Client: The site poses a problem of mixed chemistry. Acidic side chains sit close to a pair of arginines, and beside them runs a greasy stretch of strand and helix. A binder has to satisfy both charges without giving up its grip on the greasy part. The target is an AraC-type arabinose-binding/dimerisation domain-containing protein from unclassified Bacteroides, and the binder is a 79-residue minibinder.

The target's sequence: MIRLKDGFDGERALVLPQLITQFMEKDPLLAALHITDIGYYPKASHHFRERTTPINQFVFIYCIDGAGWYRVNGYTYEVHENQYFILPAGMPHAYGADEGNPWTIYWIHFKGTLASCYAKNAAQPMEILPEKHSRINNRINLFEEIFLRNCFEFIVR

The binder's starting sequence: RKVSARVEGDKVIVRVDDEVVEIPLVSERMRDHLEEEYLSVRASRTPEGTWIILAVKKNRVDVYVKYPNGEVGYLYIYR

Predicted starting complex, target first:
Amino acid sequence: MIRLKDGFDGERALVLPQLITQFMEKDPLLAALHITDIGYYPKASHHFRERTTPINQFVFIYCIDGAGWYRVNGYTYEVHENQYFILPAGMPHAYGADEGNPWTIYWIHFKGTLASCYAKNAAQPMEILPEKHSRINNRINLFEEIFLRNCFEFIVR
Amino acid sequence: RKVSARVEGDKVIVRVDDEVVEIPLVSERMRDHLEEEYLSVRASRTPEGTWIILAVKKNRVDVYVKYPNGEVGYLYIYR
């Protein structure tokens, strides 16, 4: 069985510098919630990642096309288009793409003293505004704007 | 000028003429990407002293940004 952590055609990600993250943790407002990483995995065929040794970041995944799954606390959940889920920091987990219909996702790693409020009940995937597919394009544009702005801050400095 | 790069332990060592820029592999993502050969490497330095290193590999382009205080950012794109 083929299992890929990453390496998908068109994949991209941004890992924010340690200085920015360290500064955010010392600022009371940013220490409450901040992004450390953002990425985009298009048609992530054979996508699979397992963390038996937990990480200290929360994981946000938003599925914009196709399907996938995640496993946490012994339960496995299916993820479909226009659904997201959040995996708590410090918990073992796994996730991956559906074999026949692999997902396209945006993902965010984040930290903060209030971050757990967003993952308190990570029991089921959530649909963002259960409305028509046209709003997915608007949310895609938002993720791309976040990506672009962070790249500008990252390089121009 | 002469720019080369290689992986050495938990770092990427970039040589720019007579200078050496060490890029620590500080994230899970950076460490996952150790094994590919560099096809070309370019480096430039901003007036503020920030290094921008573009490393081209077979299927991925890596961009490392190293600030004067030593902190490192990482951006990558698969083709």

Consultant: The structures are computed, and so are the outcomes: each substitution is judged by how a structure prediction model rates the interface with and without it. Nothing here is measured, so real binding remains unknown.

Client: Start with E48A, in a binder loop. In terms of binding, is the mutant an improvement or a regression over the working design?

Consultant: A large regression, by prediction. E48 has no steady contact with the target in the working design, and with A48 the model no longer places the binder confidently. The contacts don't explain the loss. The working design keeps E48.

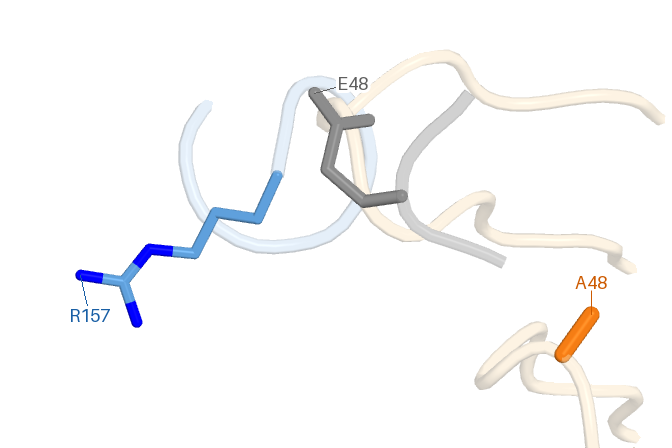
E48A laid onto the earlier design's pose, with the old side chain gray, the new one orange and the target's R157 blue. Dashes in these pictures mark polar contacts in a single prediction; the text follows the consensus of the predictions, so the two can differ.

Client: Would R29S with Y76F, one in a loop and one on the last strand, be a gain or a loss for binding to the target?

Consultant: A large loss is predicted. The binder's R29 lies against the target's V15 and W107 and hydrogen-bonds to Y41, though it also sits near the like-charged R49 and R51. Y76 hydrogen-bonds to E11 and lies over R12 and A13. The mutant has no dependable pose. Both substitutions remove polar reach or bulk, which may matter, but the pair can't be separated. Neither is kept.

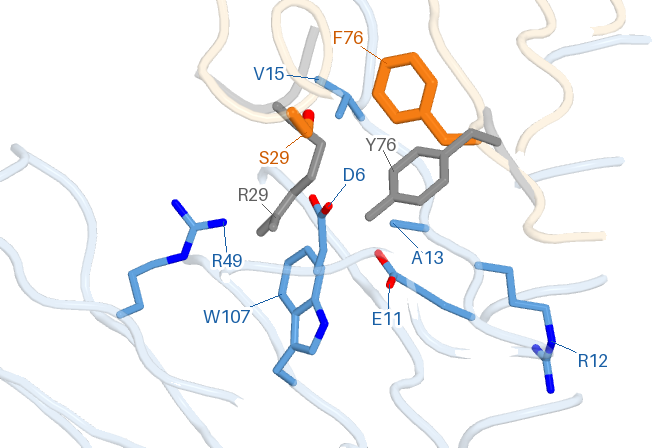
R29S and Y76F laid onto the earlier design's pose, with the target's D6, E11, R12, A13, V15, R49 and W107.

Client: Does E71V with G73V, both on the last strand, strengthen how the binder holds onto the target?

Consultant: No, binding is predicted to get weaker. E71's side chain hydrogen-bonds to the backbone of the target's L19, while G73 only grazes V15, P17 and F154. The mutant's placement is uncertain. Valine can't make a side-chain hydrogen bond, a likely part of the loss, but the added bulk at 73 could contribute too. Both positions stay as they were.

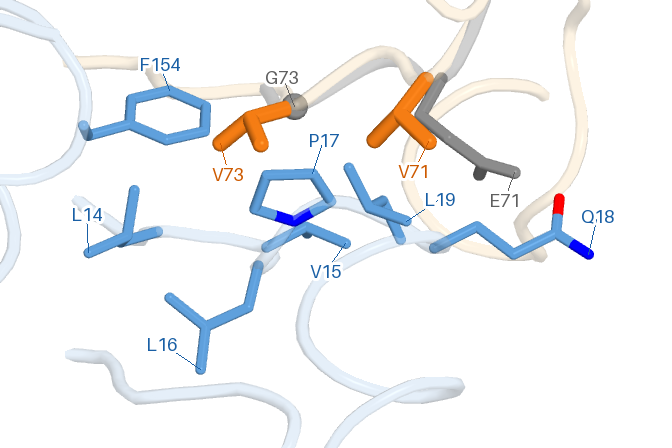
E71V and G73V laid onto the earlier design's pose, with the target's L14, V15, L16, P17, Q18, L19 and F154.

Client: Take R29N with Y78R. Is this mutant an improvement or a regression?

Consultant: A regression, and a large one in the predictions. Y78 covers the target's G7 and E11 and pairs through its backbone with G10 and E11; R29 has the contacts already described. The model can't settle on a pose for the mutant. Losing the tyrosine's aromatic surface may hurt, but R29N changes at the same time, so neither takes the blame alone. The working design is unchanged.

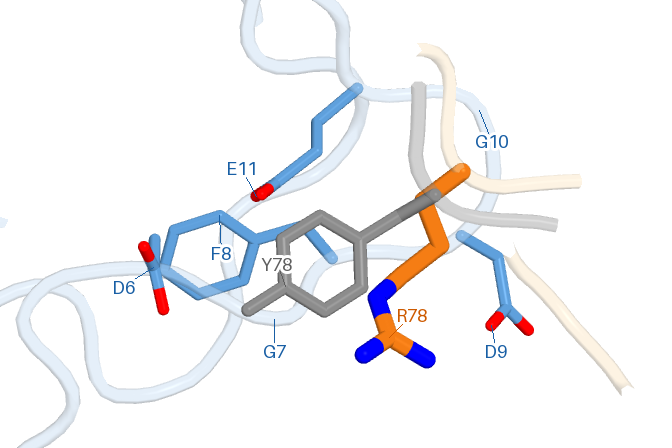
Y78R, with the target's D6, G7, F8, D9, G10 and E11.

Client: Would Y76I, on its own, be a gain or a loss?

Consultant: A loss, predicted to be plain rather than drastic. Y76 gives up its hydrogen bond to the target's E11, because isoleucine has no polar group to offer. That probably matters beside an acid, although the mutant has no trustworthy pose to show what replaces it. Y76 stays.

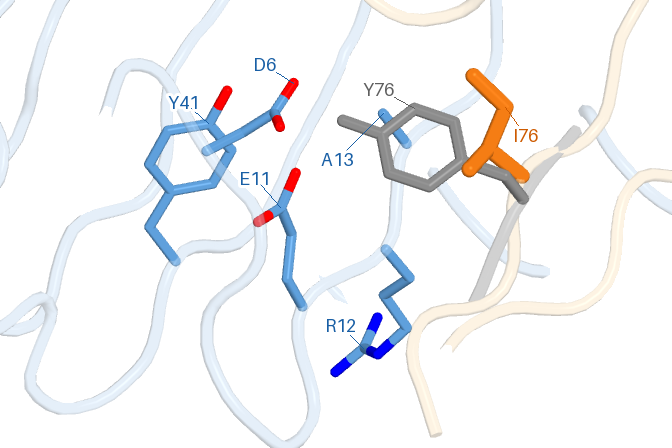
Y76I laid onto the earlier design's pose, with the target's D6, E11, R12, A13 and Y41.

Client: Does R29L with V72I strengthen the binder's hold?

Consultant: No, binding is predicted to stay roughly where it was. L29 keeps the packing against V15 and W107, loses the hydrogen bond to Y41 and no longer puts a positive charge near R49 and R51. Those changes may offset each other. I72 only brushes L16, P17 and Q18, as V72 does. Neither substitution is carried forward.

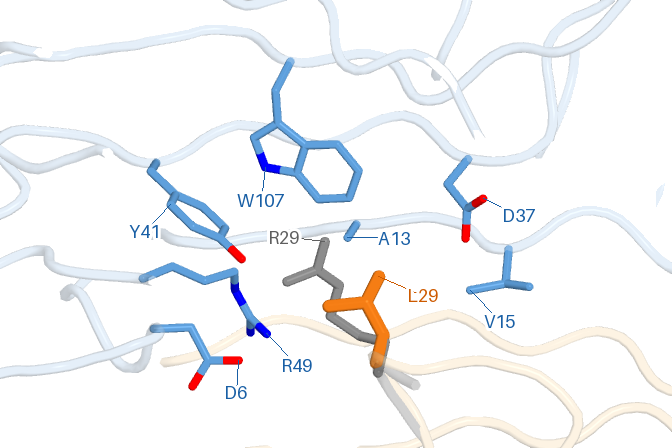
R29L, with the target's D6, A13, V15, D37, Y41, R49 and W107.

Client: Y67F with Y78H: improvement or regression?

Consultant: A large regression, by prediction. Y67 lies on the target's P17 and R157, and its side chain hydrogen-bonds to the backbone of F154. Phenylalanine lacks the hydroxyl for that bond, and histidine is smaller than the tyrosine that covers G7 and E11. Either could plausibly hurt, but the pair gives no way to divide the effect, and the pose is lost. Both tyrosines remain.

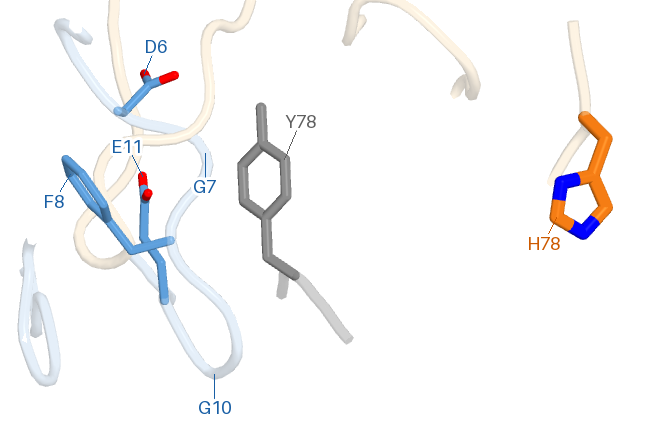
Y78H laid onto the earlier design's pose, with the target's D6, G7, F8, G10 and E11.

Client: Would E71S be a gain or a loss for binding?

Consultant: A gain is predicted, so S71 joins the working design. Serine keeps both the hydrogen bond to the backbone of L19 and the packing on that residue. Elsewhere, S27 now touches V15, and the backbone of V72 hydrogen-bonds to Q18. A small polar side chain seems to be enough here, without glutamate's charge.

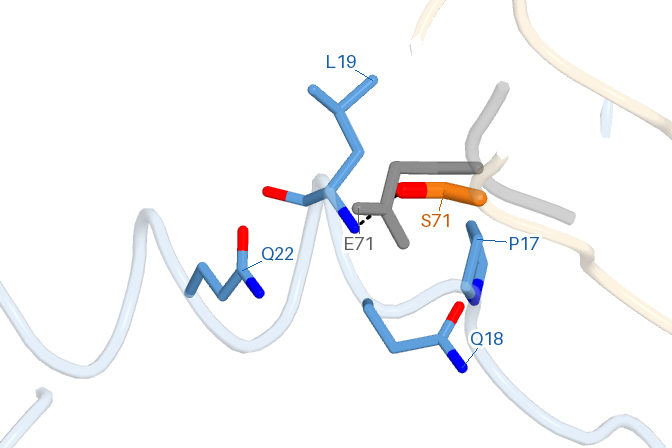
E71S, with the target's P17, Q18, L19 and Q22.

Client: With S71 in place, does D32Y with H33Y strengthen the hold?

Consultant: No, binding is predicted to become much weaker. D32 forms salt bridges with the target's K5 and R49, despite lying near the like-charged D6; H33 hydrogen-bonds to D6. Tyrosine at 32 has no charge to offer K5 or R49, which may contribute, but the two substitutions come together and no reliable pose emerges. D32 and H33 stay.

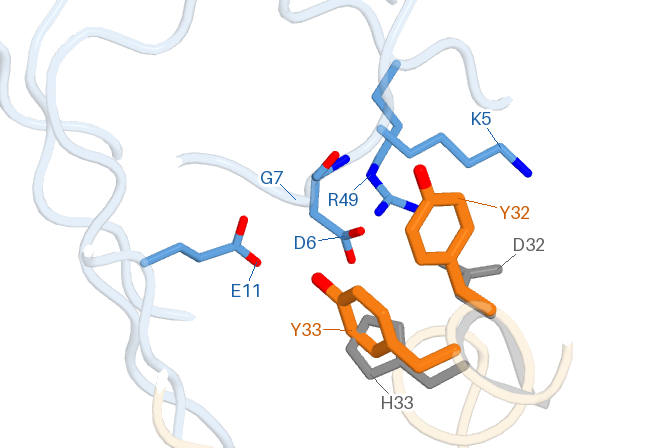
D32Y and H33Y laid onto the earlier design's pose, with the target's K5, D6, G7, E11 and R49.

Client: Is V63K, on a neighbouring strand, an improvement or a regression?

Consultant: A plain regression in the predictions. V63 has no steady contact, whereas K63 rests on the target's F154. Against that, D32 loses its salt bridge with K5, S27 leaves V15, and V72's backbone loses Q18. The new contact apparently doesn't repay those losses. V63 is retained.

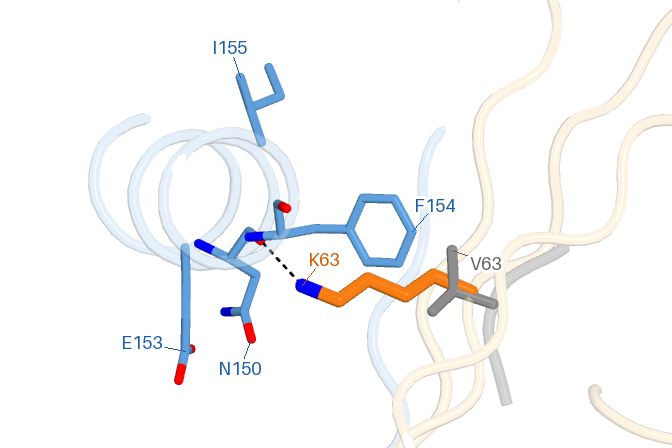
V63K, with the target's N150, E153, F154 and I155.

Client: Would E48K with V65F be a gain or a loss?

Consultant: A large loss is predicted. E48 still has no steady target contact, and V65 merely grazes I155. The model finds no secure placement for the mutant, and these sparse contacts don't explain why. Both residues stay as they were.

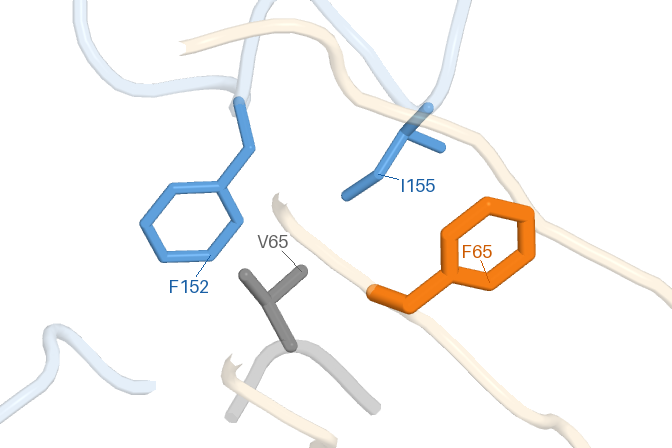
V65F laid onto the earlier design's pose, with the target's F152 and I155.

Client: Does H33Y, without any other change, strengthen binding?

Consultant: No, the prediction is much weaker binding. H33 touches D6 and hydrogen-bonds to it; with Y33 the pose becomes unreliable, so whether tyrosine could replace that bond is unclear. This also means H33Y could account for the earlier loss alongside D32Y. H33 stays for now.

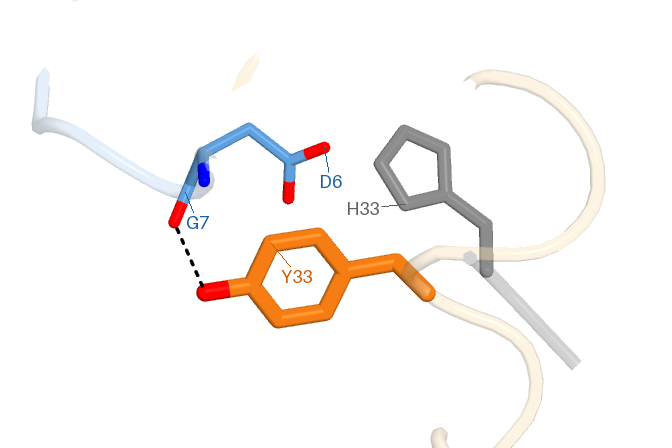
H33Y, with the target's D6 and G7.

Client: E28D with L75F: improvement or regression?

Consultant: A large regression is predicted. E28 bridges the target's R49 and R51, and L75 packs on L14. Aspartate keeps the charge on a shorter side chain, while phenylalanine is bulkier than leucine. Either change might disturb the fit, but the mutant's pose is unsettled and the two can't be told apart. Neither is adopted.

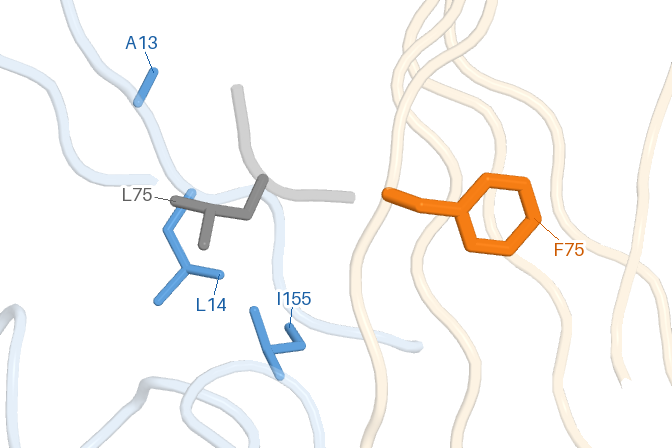
L75F laid onto the earlier design's pose, with the target's A13, L14 and I155.

Client: Would R29I with Y76R be a gain or a loss?

Consultant: A gain, by prediction, and both substitutions enter the working design beside S71. I29 packs on V15, W107 and now H109, with no positive charge facing R49 and R51. R76 forms salt bridges with D6 and E11, hydrogen-bonds to Y41 and keeps its backbone pairing with A13. Opposite charge probably suits that acidic corner, though the pair shares the credit.

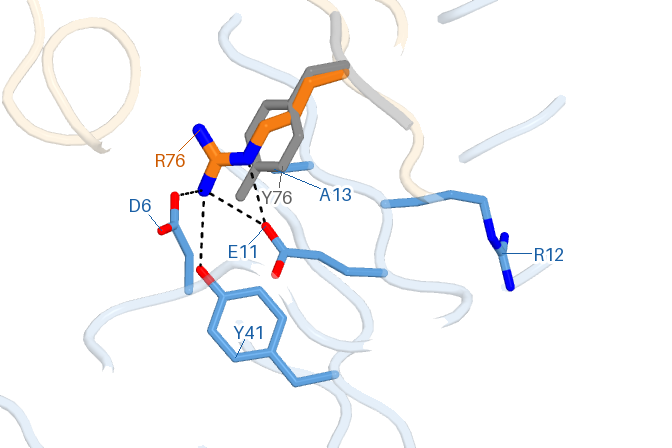
Y76R, with the target's D6, E11, R12, A13 and Y41.

Client: Does E28K with I52L strengthen the hold?

Consultant: No, binding is predicted to get much weaker. Lysine puts a positive charge where E28 bridges two arginines, so repulsion is a likely contributor. I52 barely reaches I155, and its part can't be separated. With no sound pose for the mutant, E28 and I52 stay.

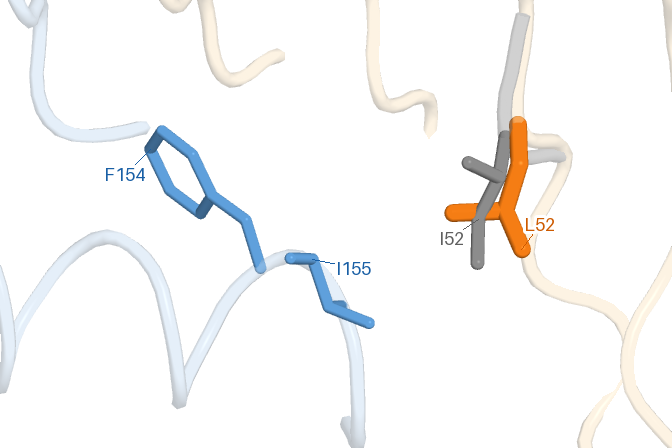
I52L laid onto the earlier design's pose, with the target's F154 and I155.

Client: Now H33Y with V63K, on the design carrying I29, S71 and R76. Improvement or regression?

Consultant: An improvement is predicted, and both substitutions are kept. Y33 only skims D6, and K63 only skims I155. Y78 regains backbone pairing with G10, while V65 loses its packing on F154. These contacts don't clearly explain the gain. Each substitution is predicted to hurt when added alone to the earlier S71 design, so the outcome seems to depend on the surrounding residues or on the pairing.

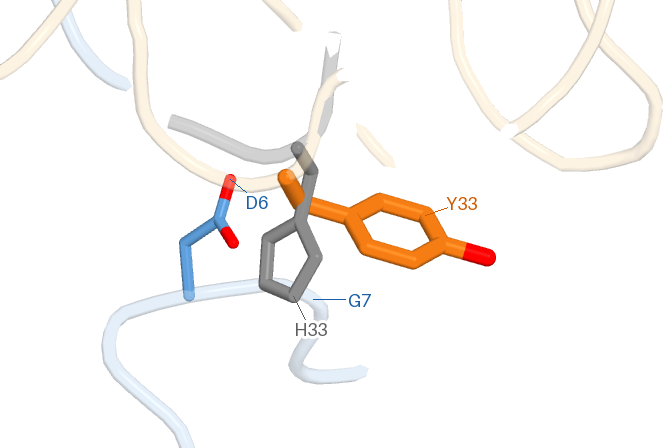
H33Y, with the target's D6 and G7.

Client: So which design is best overall?

Consultant: This last one, with R29I, H33Y, V63K, E71S and Y76R. Its predicted advantage over the start is large, and its modelled interface is confident.

The final sequence: RKVSARVEGDKVIVRVDDEVVEIPLVSEIMRDYLEEEYLSVRASRTPEGTWIILAVKKNRVDKYVKYPNGSVGYLRIYR

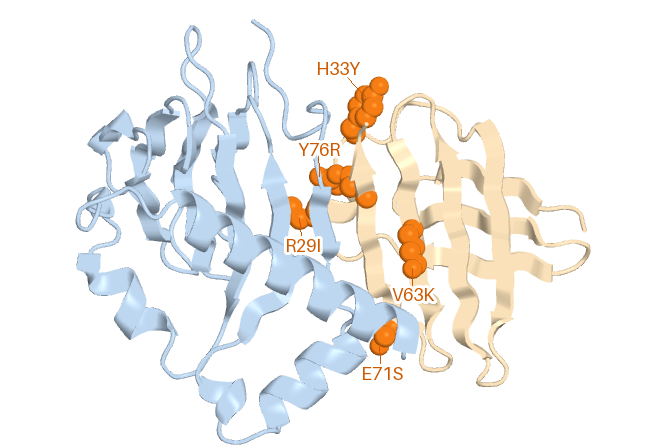
The whole final complex, with the target pale blue, the binder pale orange and the side chains that differ from the start shown as orange spheres.

Client: What does this target want from a binder?

Consultant: The predictions favor matching each patch with its own chemistry. Facing the target's R49 and R51, keep acids at 28 and 32; lysine at 28 and tyrosine at 32 both appear in losing pairs. Facing D6 and E11, arginine at 76 looks best, while isoleucine there is predicted to weaken binding. R60 also bridges D6 in the final model.

Against V15 and W107, position 29 accepts a greasy side chain: leucine holds level and isoleucine appears in a gain, whereas serine and asparagine appear in losses, always with a partner change. At 71, use a small polar residue that can reach the backbone of L19; valine is doubtful.

Along the last strand, Y74 pairs with V15, L75 packs on L14 and C151, and Y78 covers G7 and E11. Keep L75 and Y78, since every change tried there sits in a losing pair, and keep Y67 for the same reason. Leave E48 alone too, even though its contacts don't say why. Treat Y33 and K63 as dependent on context, to be tested again whenever their surroundings change.